Target, a bacterial Rrf2 family transcriptional regulator: MISKSGLHALKALAVLAELPQGSYAGATAIAKKISAPQNYLGKLLQALSREGLLVSQKGLRGGFRLAQDPRKMTLFDVIEPLESVSRWSGCFLGRNSCSSKAPCAVHLRWKTTRDSYLDFLKQTTIADLL

Starting binder, an 82-residue minibinder: NNLSDAEQIALAKDIMREAFDDFVRDKARRKGLSPDDVREDNQAVLDMFLDDADEFFEENGVSEDSLREYLRRFANFLRLLQ

A model of the two together, with the target as the first chain:
């Protein structure tokens, strides 16, 4: 399931998506809106900026803004750098013998659940959270 | 192994502190910064993961897989901040 950092990232990006286009918001303002610790959120936003999801700007009117159209930015784009959710492939129980050659009892149900979750992330956008 | 759940969580937290120290040292060297300044600037990340650990393991249980997953998430976050 989505980590606490993933949830903070989604909430922060939703806040930024509601801003007028081209506008920046500082980490302090975003942290207050989503009830996250300010210094931690600042580092999270820096990490997202390094991944190309945000643009940062220094100075009095600086802060962060989305680097992409929120209607095209998927939850997967945000969560994958933080959590590598795509690595959830393979056996739910982690068995070497539970591959395509000898699937375990829950293999098909796990595959269905995992694929549905990944599909949700890939088809839901930041704009959809608004 | 003979470690209790609480002892395994404490060990994972110690591993995170060691990884954080390495991150601070490496970044300070690469950027020509004081290690104390780098630590202060990034301490909130370590604090958040240490605080979140108890909730994570309450929800997911303590196992080799859950311990490795949590440590991986922390290490990955630090990598993004290098």
């Amino acid at each position: 399931m989505i980590s606490k950092s993933g949830l903070h990232a989604l909430k922060a990006l939703a806040v930024l998506a509601e801003l007028p286009q081209g506008s920046y918001a500082g980490a302090t303002a975003i942290a207050k809106k989503i009830s996250a610790p300010q210094n931690y959120l600042g580092k999270l936003l820096q990490a997202l900026s390094r991944e190309g999801l945000l643009v940062s700007q220094k100075g009095l009117r600086g802060g962060f803004r989305l680097a992409q159209d929120p209607r095209k930015m998927t939850l997967f784009d945000v969560i994958e750098p933080l959590e590598s959710v795509s690595r959830w492939s393979g056996c739910f129980l982690g068995r070497n013998s539970c591959s395509s050659k000898a699937p375990c009892a829950v293999h098909l149900r796990w595959k269905t659940t995992r694929d549905s979750y990944l599909d949700f992330l890939k088809q839901t956008t930041i704009a959809d959270l608004l | 192994n003979n470690l209790s759940d609480a002892e395994q969580i404490a060990l994972a937290k110690d591993i995170m502190r060691e990884a954080f120290d390495d991150f601070v040292r490496d970044k300070a060297r690469r950027k020509g910064l004081s290690p104390d300044d780098v630590r202060e600037d990034n301490q909130a990340v370590l604090d958040m993961f240490l605080d979140d650990a108890d909730e994570f393991f309450e929800e997911n249980g303590v196992s080799e897989d859950s311990l490795r997953e949590y440590l991986r998430r922390f290490a990955n976050f630090l990598r993004l901040l290098q």

The site is largely helical. The binder's second helix lies against target Lys4, Asn39, Tyr40 and Lys43. Its third helix covers target Tyr40, Leu44 and Ala47 and reaches Arg50 and the stretch from Pro81 to Arg87. All structures and binding effects here are computed, and none has been tested by experiment.

## Round 1

What does R73Y do in the binder's third helix?

Result: Computed binding goes up. Arg73 only grazes target Met1, Ser3 and Glu83, whereas Tyr73 rests against Ser3 and Glu83, probably offering them a broader, more rigid surface. This becomes the best design so far.

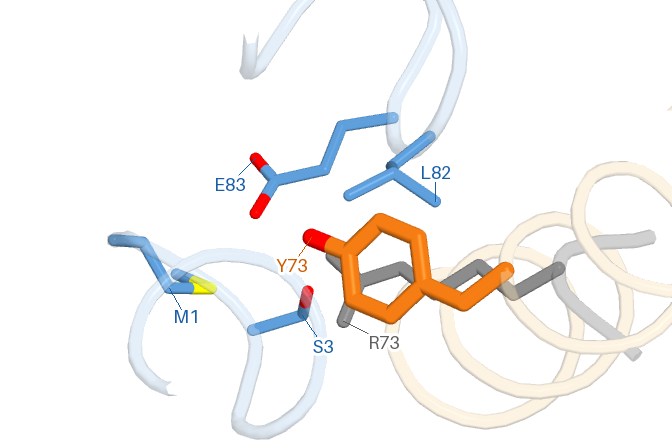
R73Y near target Ser3 and Glu83, with the old side chain gray, the new one orange and target residues blue. Dashes in these pictures mark polar contacts in a single prediction; the description keeps to bonds found in a majority of the models.

## Round 2

How does A44L+E69Q+R72F fare?

Result: Predicted affinity is far lower, and no reliable pose emerges. Binder Ala44 normally sits against target Asn39 and Tyr40, Arg72 hydrogen-bonds to the backbone of target Glu83, and Glu69 has no steady contact. Leucine may crowd its spot, and phenylalanine cannot make arginine's bond, but neither effect is isolated.

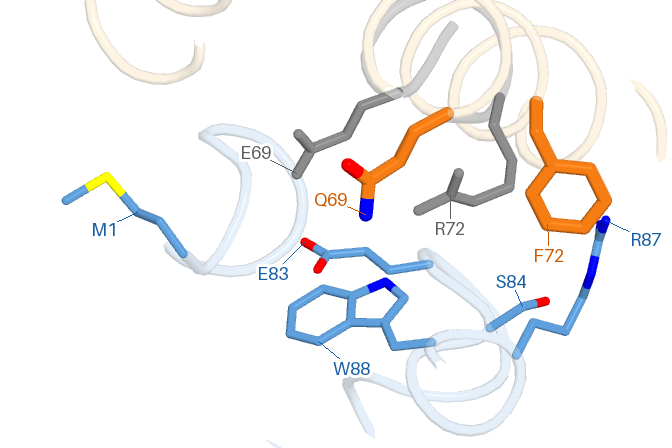
R72F and E69Q near target Glu83, Ser84 and Arg87.

## Round 3

What happens with F49L+Y73M+R79E?

Result: Computed binding drops sharply. Binder Met73 keeps tyrosine's contact with target Ser3 but not Glu83, and Glu79 loses arginine's hydrogen bond to the backbone of target Pro81. Binder position 49 only brushes target Ser5 either way. Binder Asn42 also loses its bond to target Lys43, so several losses may add up.

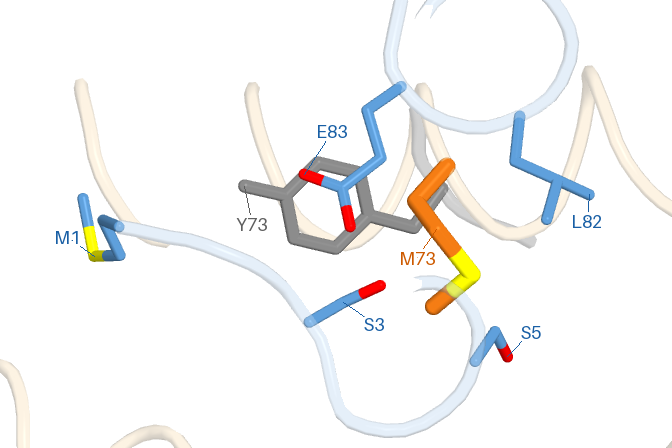
Y73M near target Ser3 and Glu83.

## Round 4

Where does F49L+F77M+L81S lead?

Result: To much lower predicted affinity, with no dependable placement. Binder Phe77 normally covers target Tyr40, Lys43 and Leu44, while Leu81 meets target Lys43, Gln46 and Ala47. Removing the ring and substituting a small polar serine plausibly erodes this hydrophobic patch, though F49L may contribute too.

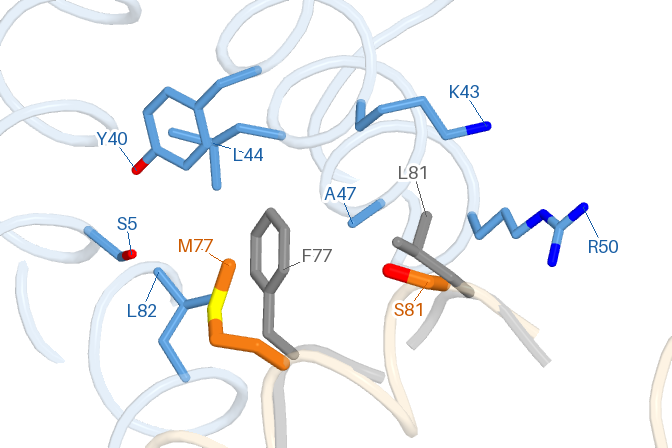
F77M and L81S, laid onto the earlier pose, near target Tyr40, Leu44 and Ala47.

## Round 5

What does M48F do in the second helix?

Result: Computed binding goes far down. Binder Met48 nestles against target Lys4 and Tyr40, but the Phe48 variant cannot be placed with confidence. A stiff ring may fit less easily than flexible methionine in this version of the binder, though no contacts confirm that.

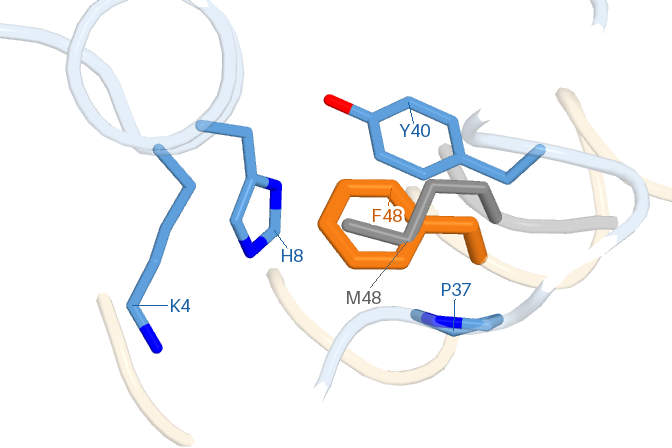
M48F near target Lys4, His8, Pro37 and Tyr40.

## Round 6

How does the design respond to L80F?

Result: Predicted affinity is much lower, and the pose becomes uncertain. Binder Leu80 fits against target Ala47, Glu51 and Pro81. Phenylalanine is also hydrophobic, so its larger, flatter shape is the likelier problem.

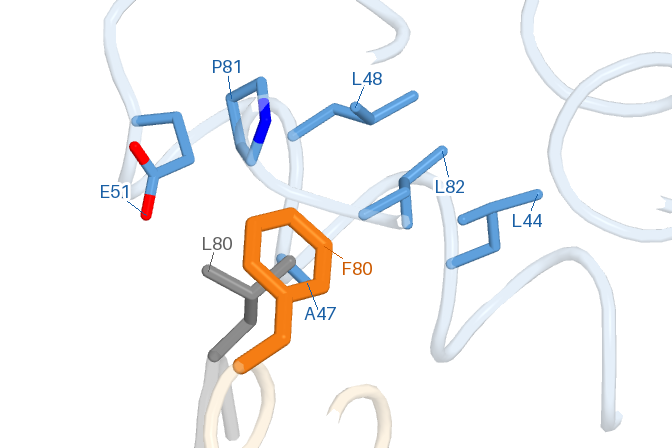
L80F near target Ala47, Glu51 and Pro81.

## Round 7

What comes of E55P+L81F+Q82L?

Result: Computed binding falls steeply, leaving no trustworthy pose. Proline removes binder Glu55's salt bridge to target Lys4 and may disturb the second helix. The other swaps alter binder Leu81 and Gln82, whose backbones hydrogen-bond to target Arg50. Their separate effects are unknown.

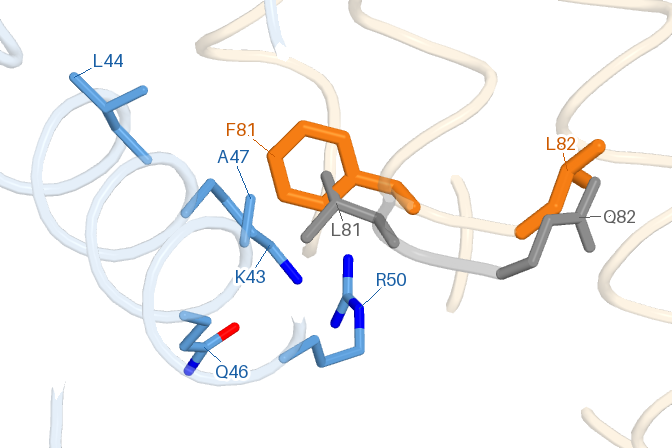
L81F and Q82L near target Lys43, Ala47 and Arg50.

## Round 8

What about E55Y+N76D+L81H?

Result: Predicted affinity is far lower, with no settled binding position. Tyrosine cannot replace binder Glu55's salt bridge to target Lys4. Aspartate lacks the donor group of Asn76, which bonds to target Ser84 and the Leu82 backbone. Histidine brings polarity to Leu81's contact with target Ala47. Any of these could matter.

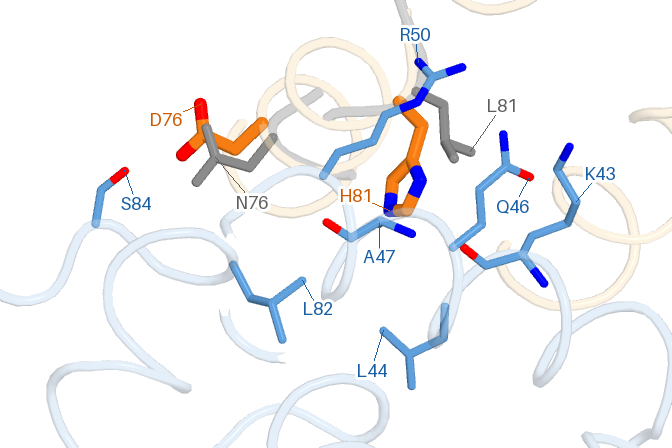
N76D and L81H, laid onto the earlier pose, near target Ala47, Arg50, Leu82 and Ser84.

## Round 9

How does D36A+M48F+Y73R perform?

Result: Computed binding goes up, and this becomes the best design so far. Binder Phe48 keeps methionine's contacts with target Lys4 and Tyr40 and adds His8 and Pro37. The restored Arg73 touches target Ser3 but gives up tyrosine's contact with Glu83, while binder position 36 has no steady contact before or after.

M48F alone gave a large predicted loss in round 5, so its effect apparently depends on position 36, position 73 or both.

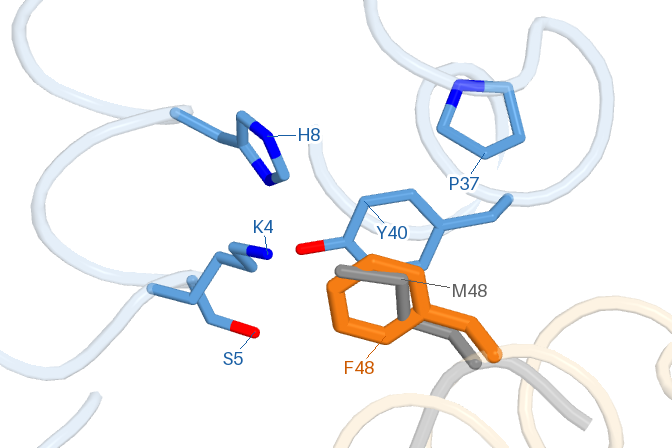
M48F near target Lys4, His8, Pro37 and Tyr40.

## Round 10

What is the effect of A44V?

Result: Predicted affinity is much lower. Binder Val44 touches target Asn39 and Tyr40 just as alanine does, so the contacts do not explain the drop. Valine's branched side chain may fit poorly here, and it also favors helices less than alanine.

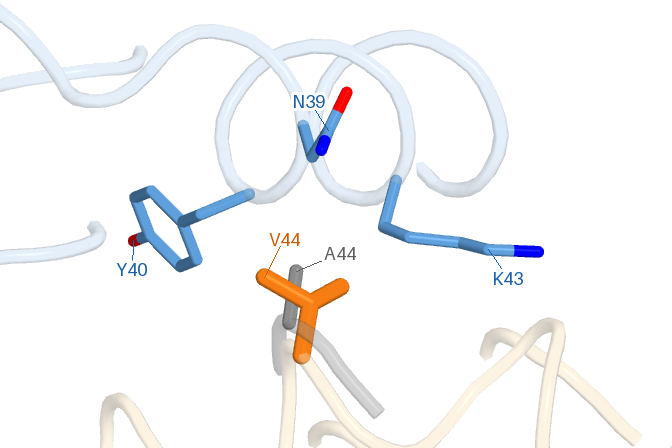
A44V near target Asn39, Tyr40 and Lys43.

## Round 11

What does D37A+A44S+L71R bring?

Result: Predicted affinity is higher. Binder Ser44 stays against target Asn39 and Tyr40 and adds hydrogen bonds to their backbone, which alanine's side chain cannot make. Binder positions 37 and 71 have no steady target contact before or after. Serine is a plausible source of the gain but is not tested alone. All three swaps join the best design so far.

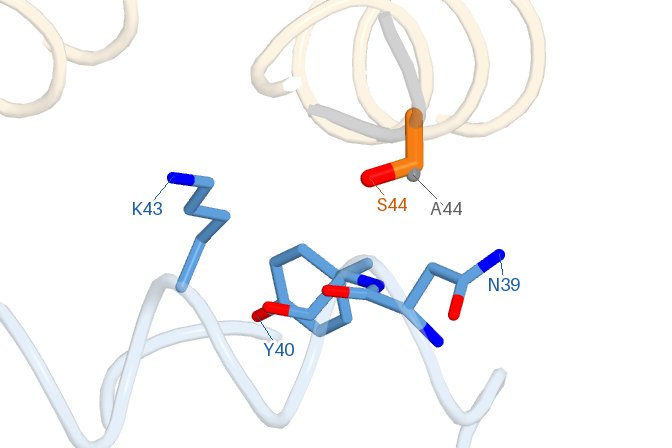
A44S near target Asn39, Tyr40 and Lys43.

## Round 12

How does I9V+A12H+E40A turn out?

Result: Computed binding goes down sharply, and the model finds no convincing pose. None of these binder positions steadily touches the target beforehand, so contacts offer no explanation. An effect on the binder's own fold is possible.

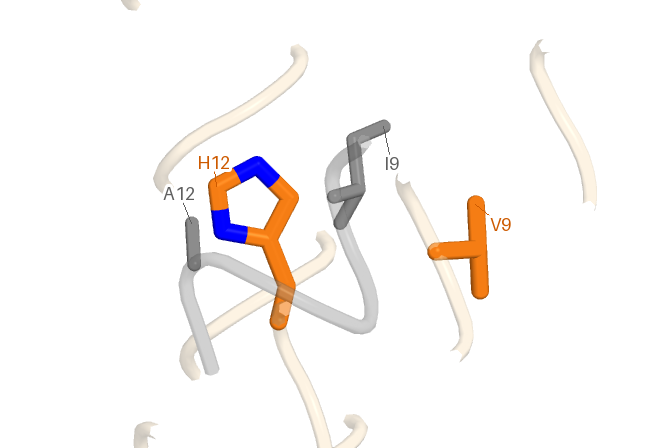
I9V and A12H, laid onto the earlier pose, with no target residue close enough to draw.

## Round 13

And A12H by itself?

Result: Predicted affinity is about the same, and the swap is not kept. Neither alanine nor histidine makes a steady target contact from this first-helix position. The loss in round 12 therefore seems to need I9V, E40A or both, possibly in concert with A12H.

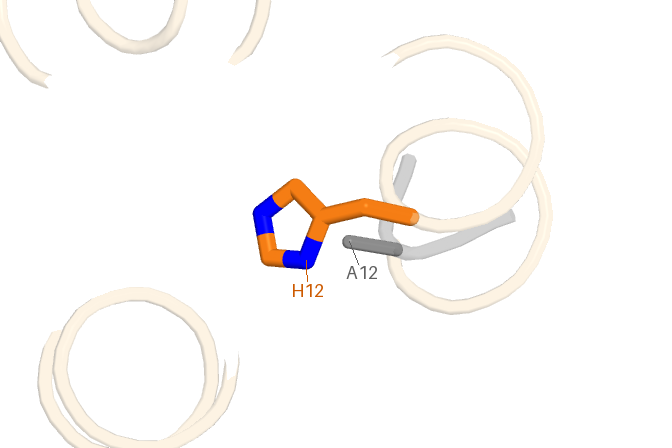
A12H, with no target residue close enough to draw.

## Round 14

What does A75E change?

Result: Computed binding holds level. Binder position 75 lies in the third helix but has no steady target contact as either residue, so the new charge appears to find no partner there. Ala75 stays.

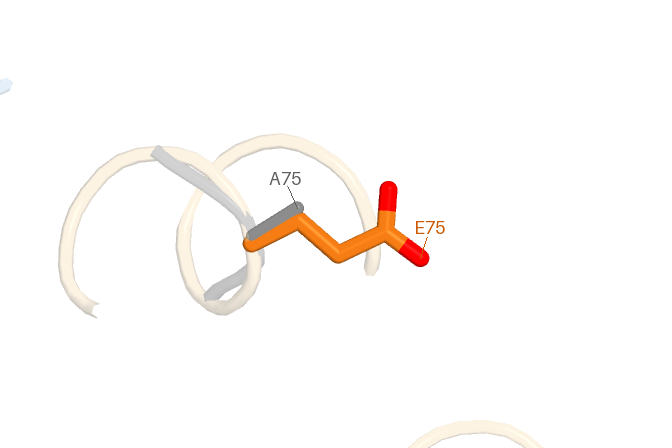
A75E, with no target residue close enough to draw.

## Round 15

How does L81E play out?

Result: Computed binding goes down. Binder Glu81 gains a salt bridge to target Arg50 and still touches Lys43, but loses leucine's contact with Ala47. Binder Leu80 also leaves target Ala47, and Gln82 loses its backbone bond to Arg50. An exposed charge pair apparently does not repay the lost hydrophobic cover.

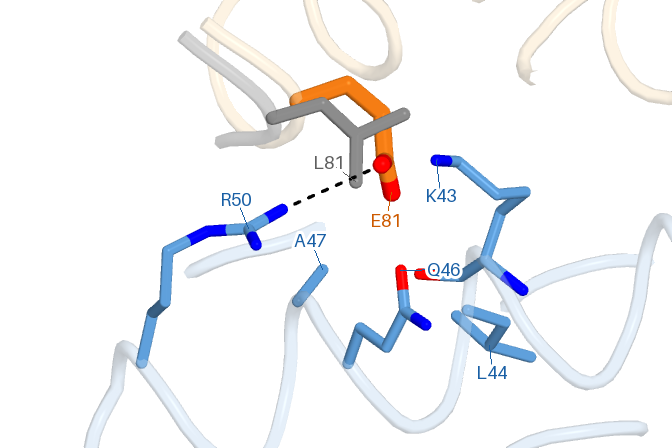
L81E near target Lys43, Ala47 and Arg50.

## Round 16

What follows from E69R?

Result: Predicted affinity is essentially unchanged, so Glu69 stays. Its salt bridge to target Arg87 disappears, and Arg69 finds no steady partner. Meanwhile, binder Arg73 pairs with target Glu83 and bonds to the Met1 backbone, perhaps offsetting this and other lost contacts.

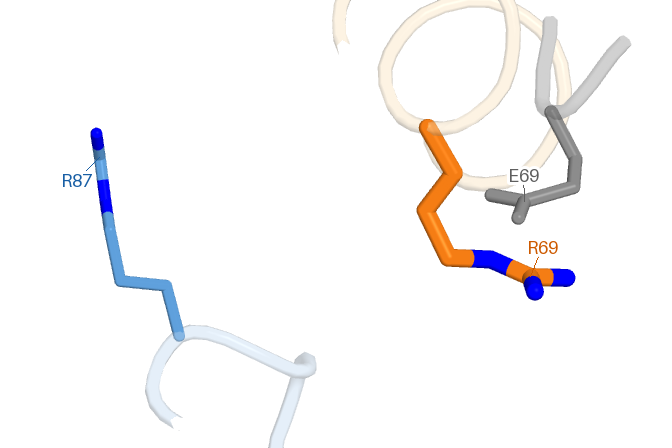
E69R near target Arg87.

## Round 17

Where does D65P+R72E+N76V leave the design?

Result: Predicted affinity is lower. Binder Glu72 removes a like-charge pairing with target Arg87, yet scarcely reaches it and loses arginine's bond to the Glu83 backbone. Binder Val76 touches target Leu82 but lacks asparagine's bonds to the Pro81 and Leu82 backbone. Pro65 drops a faint contact with target Leu93. The missing hydrogen bonds are a likely cause, though no swap is isolated.

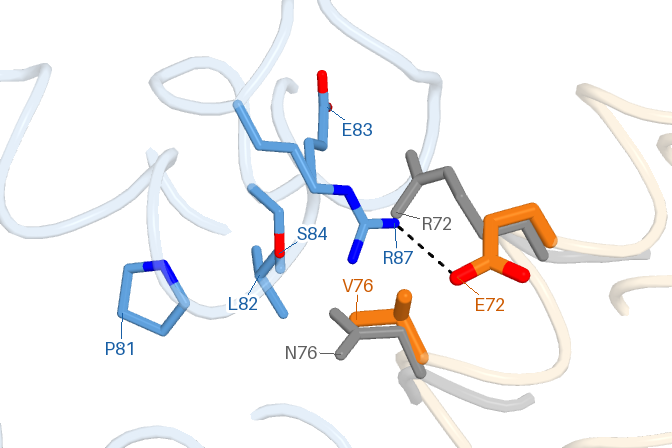
N76V and R72E near target Pro81, Leu82, Glu83 and Arg87.

## Round 18

What does D41A+R73G+Q82I do?

Result: Computed binding falls a long way, with no credible pose. Alanine removes binder Asp41's salt bridge to target Lys43. Glycine removes Arg73's contact with target Ser3 and may loosen the helix. Isoleucine replaces Gln82, whose backbone bonds to target Arg50. Blame cannot be assigned among them.

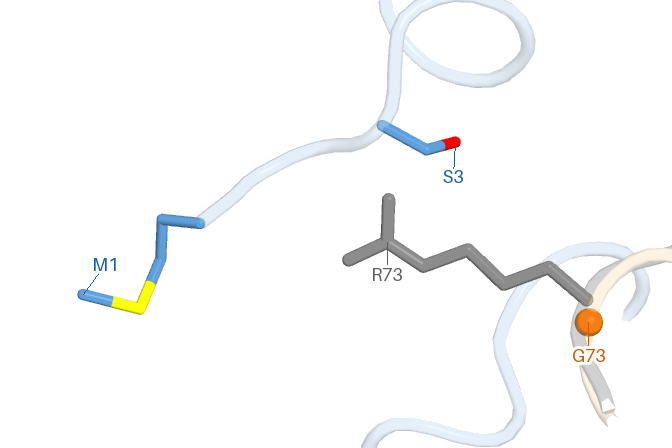
R73G, laid onto the earlier pose, near target Met1 and Ser3.

## What this target wants

The best design overall comes from round 11: NNLSDAEQIALAKDIMREAFDDFVRDKARRKGLSPAAVREDNQSVLDFFLDDADEFFEENGVSEDSLREYRRRFANFLRLLQ

It carries D36A+D37A+A44S+M48F+L71R, with position 73 back to its original arginine. Its predicted affinity is far higher than at the start, and its interface is modeled with confidence.

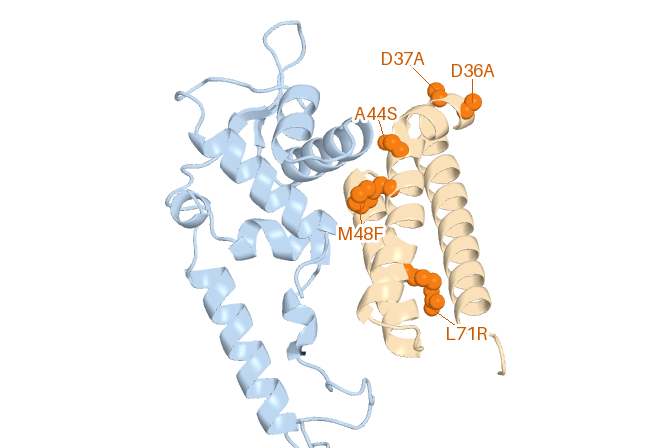
The final complex, with the target pale blue, the binder pale orange and side chains that differ from the start as orange spheres.

The predictions favor a hydrophobic center on the binder's third helix: Phe77 against target Tyr40, Leu44 and Leu82, with Leu80 and Leu81 over target Ala47. On the second helix, they favor a small residue at 44, where serine can bond to the backbone of target Asn39 and Tyr40. Phenylalanine at binder position 48 spans target Lys4, His8, Pro37 and Tyr40, but is favored only alongside Ala36 and Arg73.

Around this center, the favored design keeps acidic side chains facing the target's lysines: Asp41 at Lys43, and Asp52 and Glu55 at Lys4. Binder Arg72 and Asn76 donate hydrogen bonds to the target backbone from Pro81 to Glu83. Evidence for these polar positions comes only from contacts and combined swaps. Binder positions 12, 69 and 75 tolerate the single swaps tried.

The predictions argue against valine at binder position 44, phenylalanine at 80, and trading the hydrophobic contact of Leu81 for a salt bridge.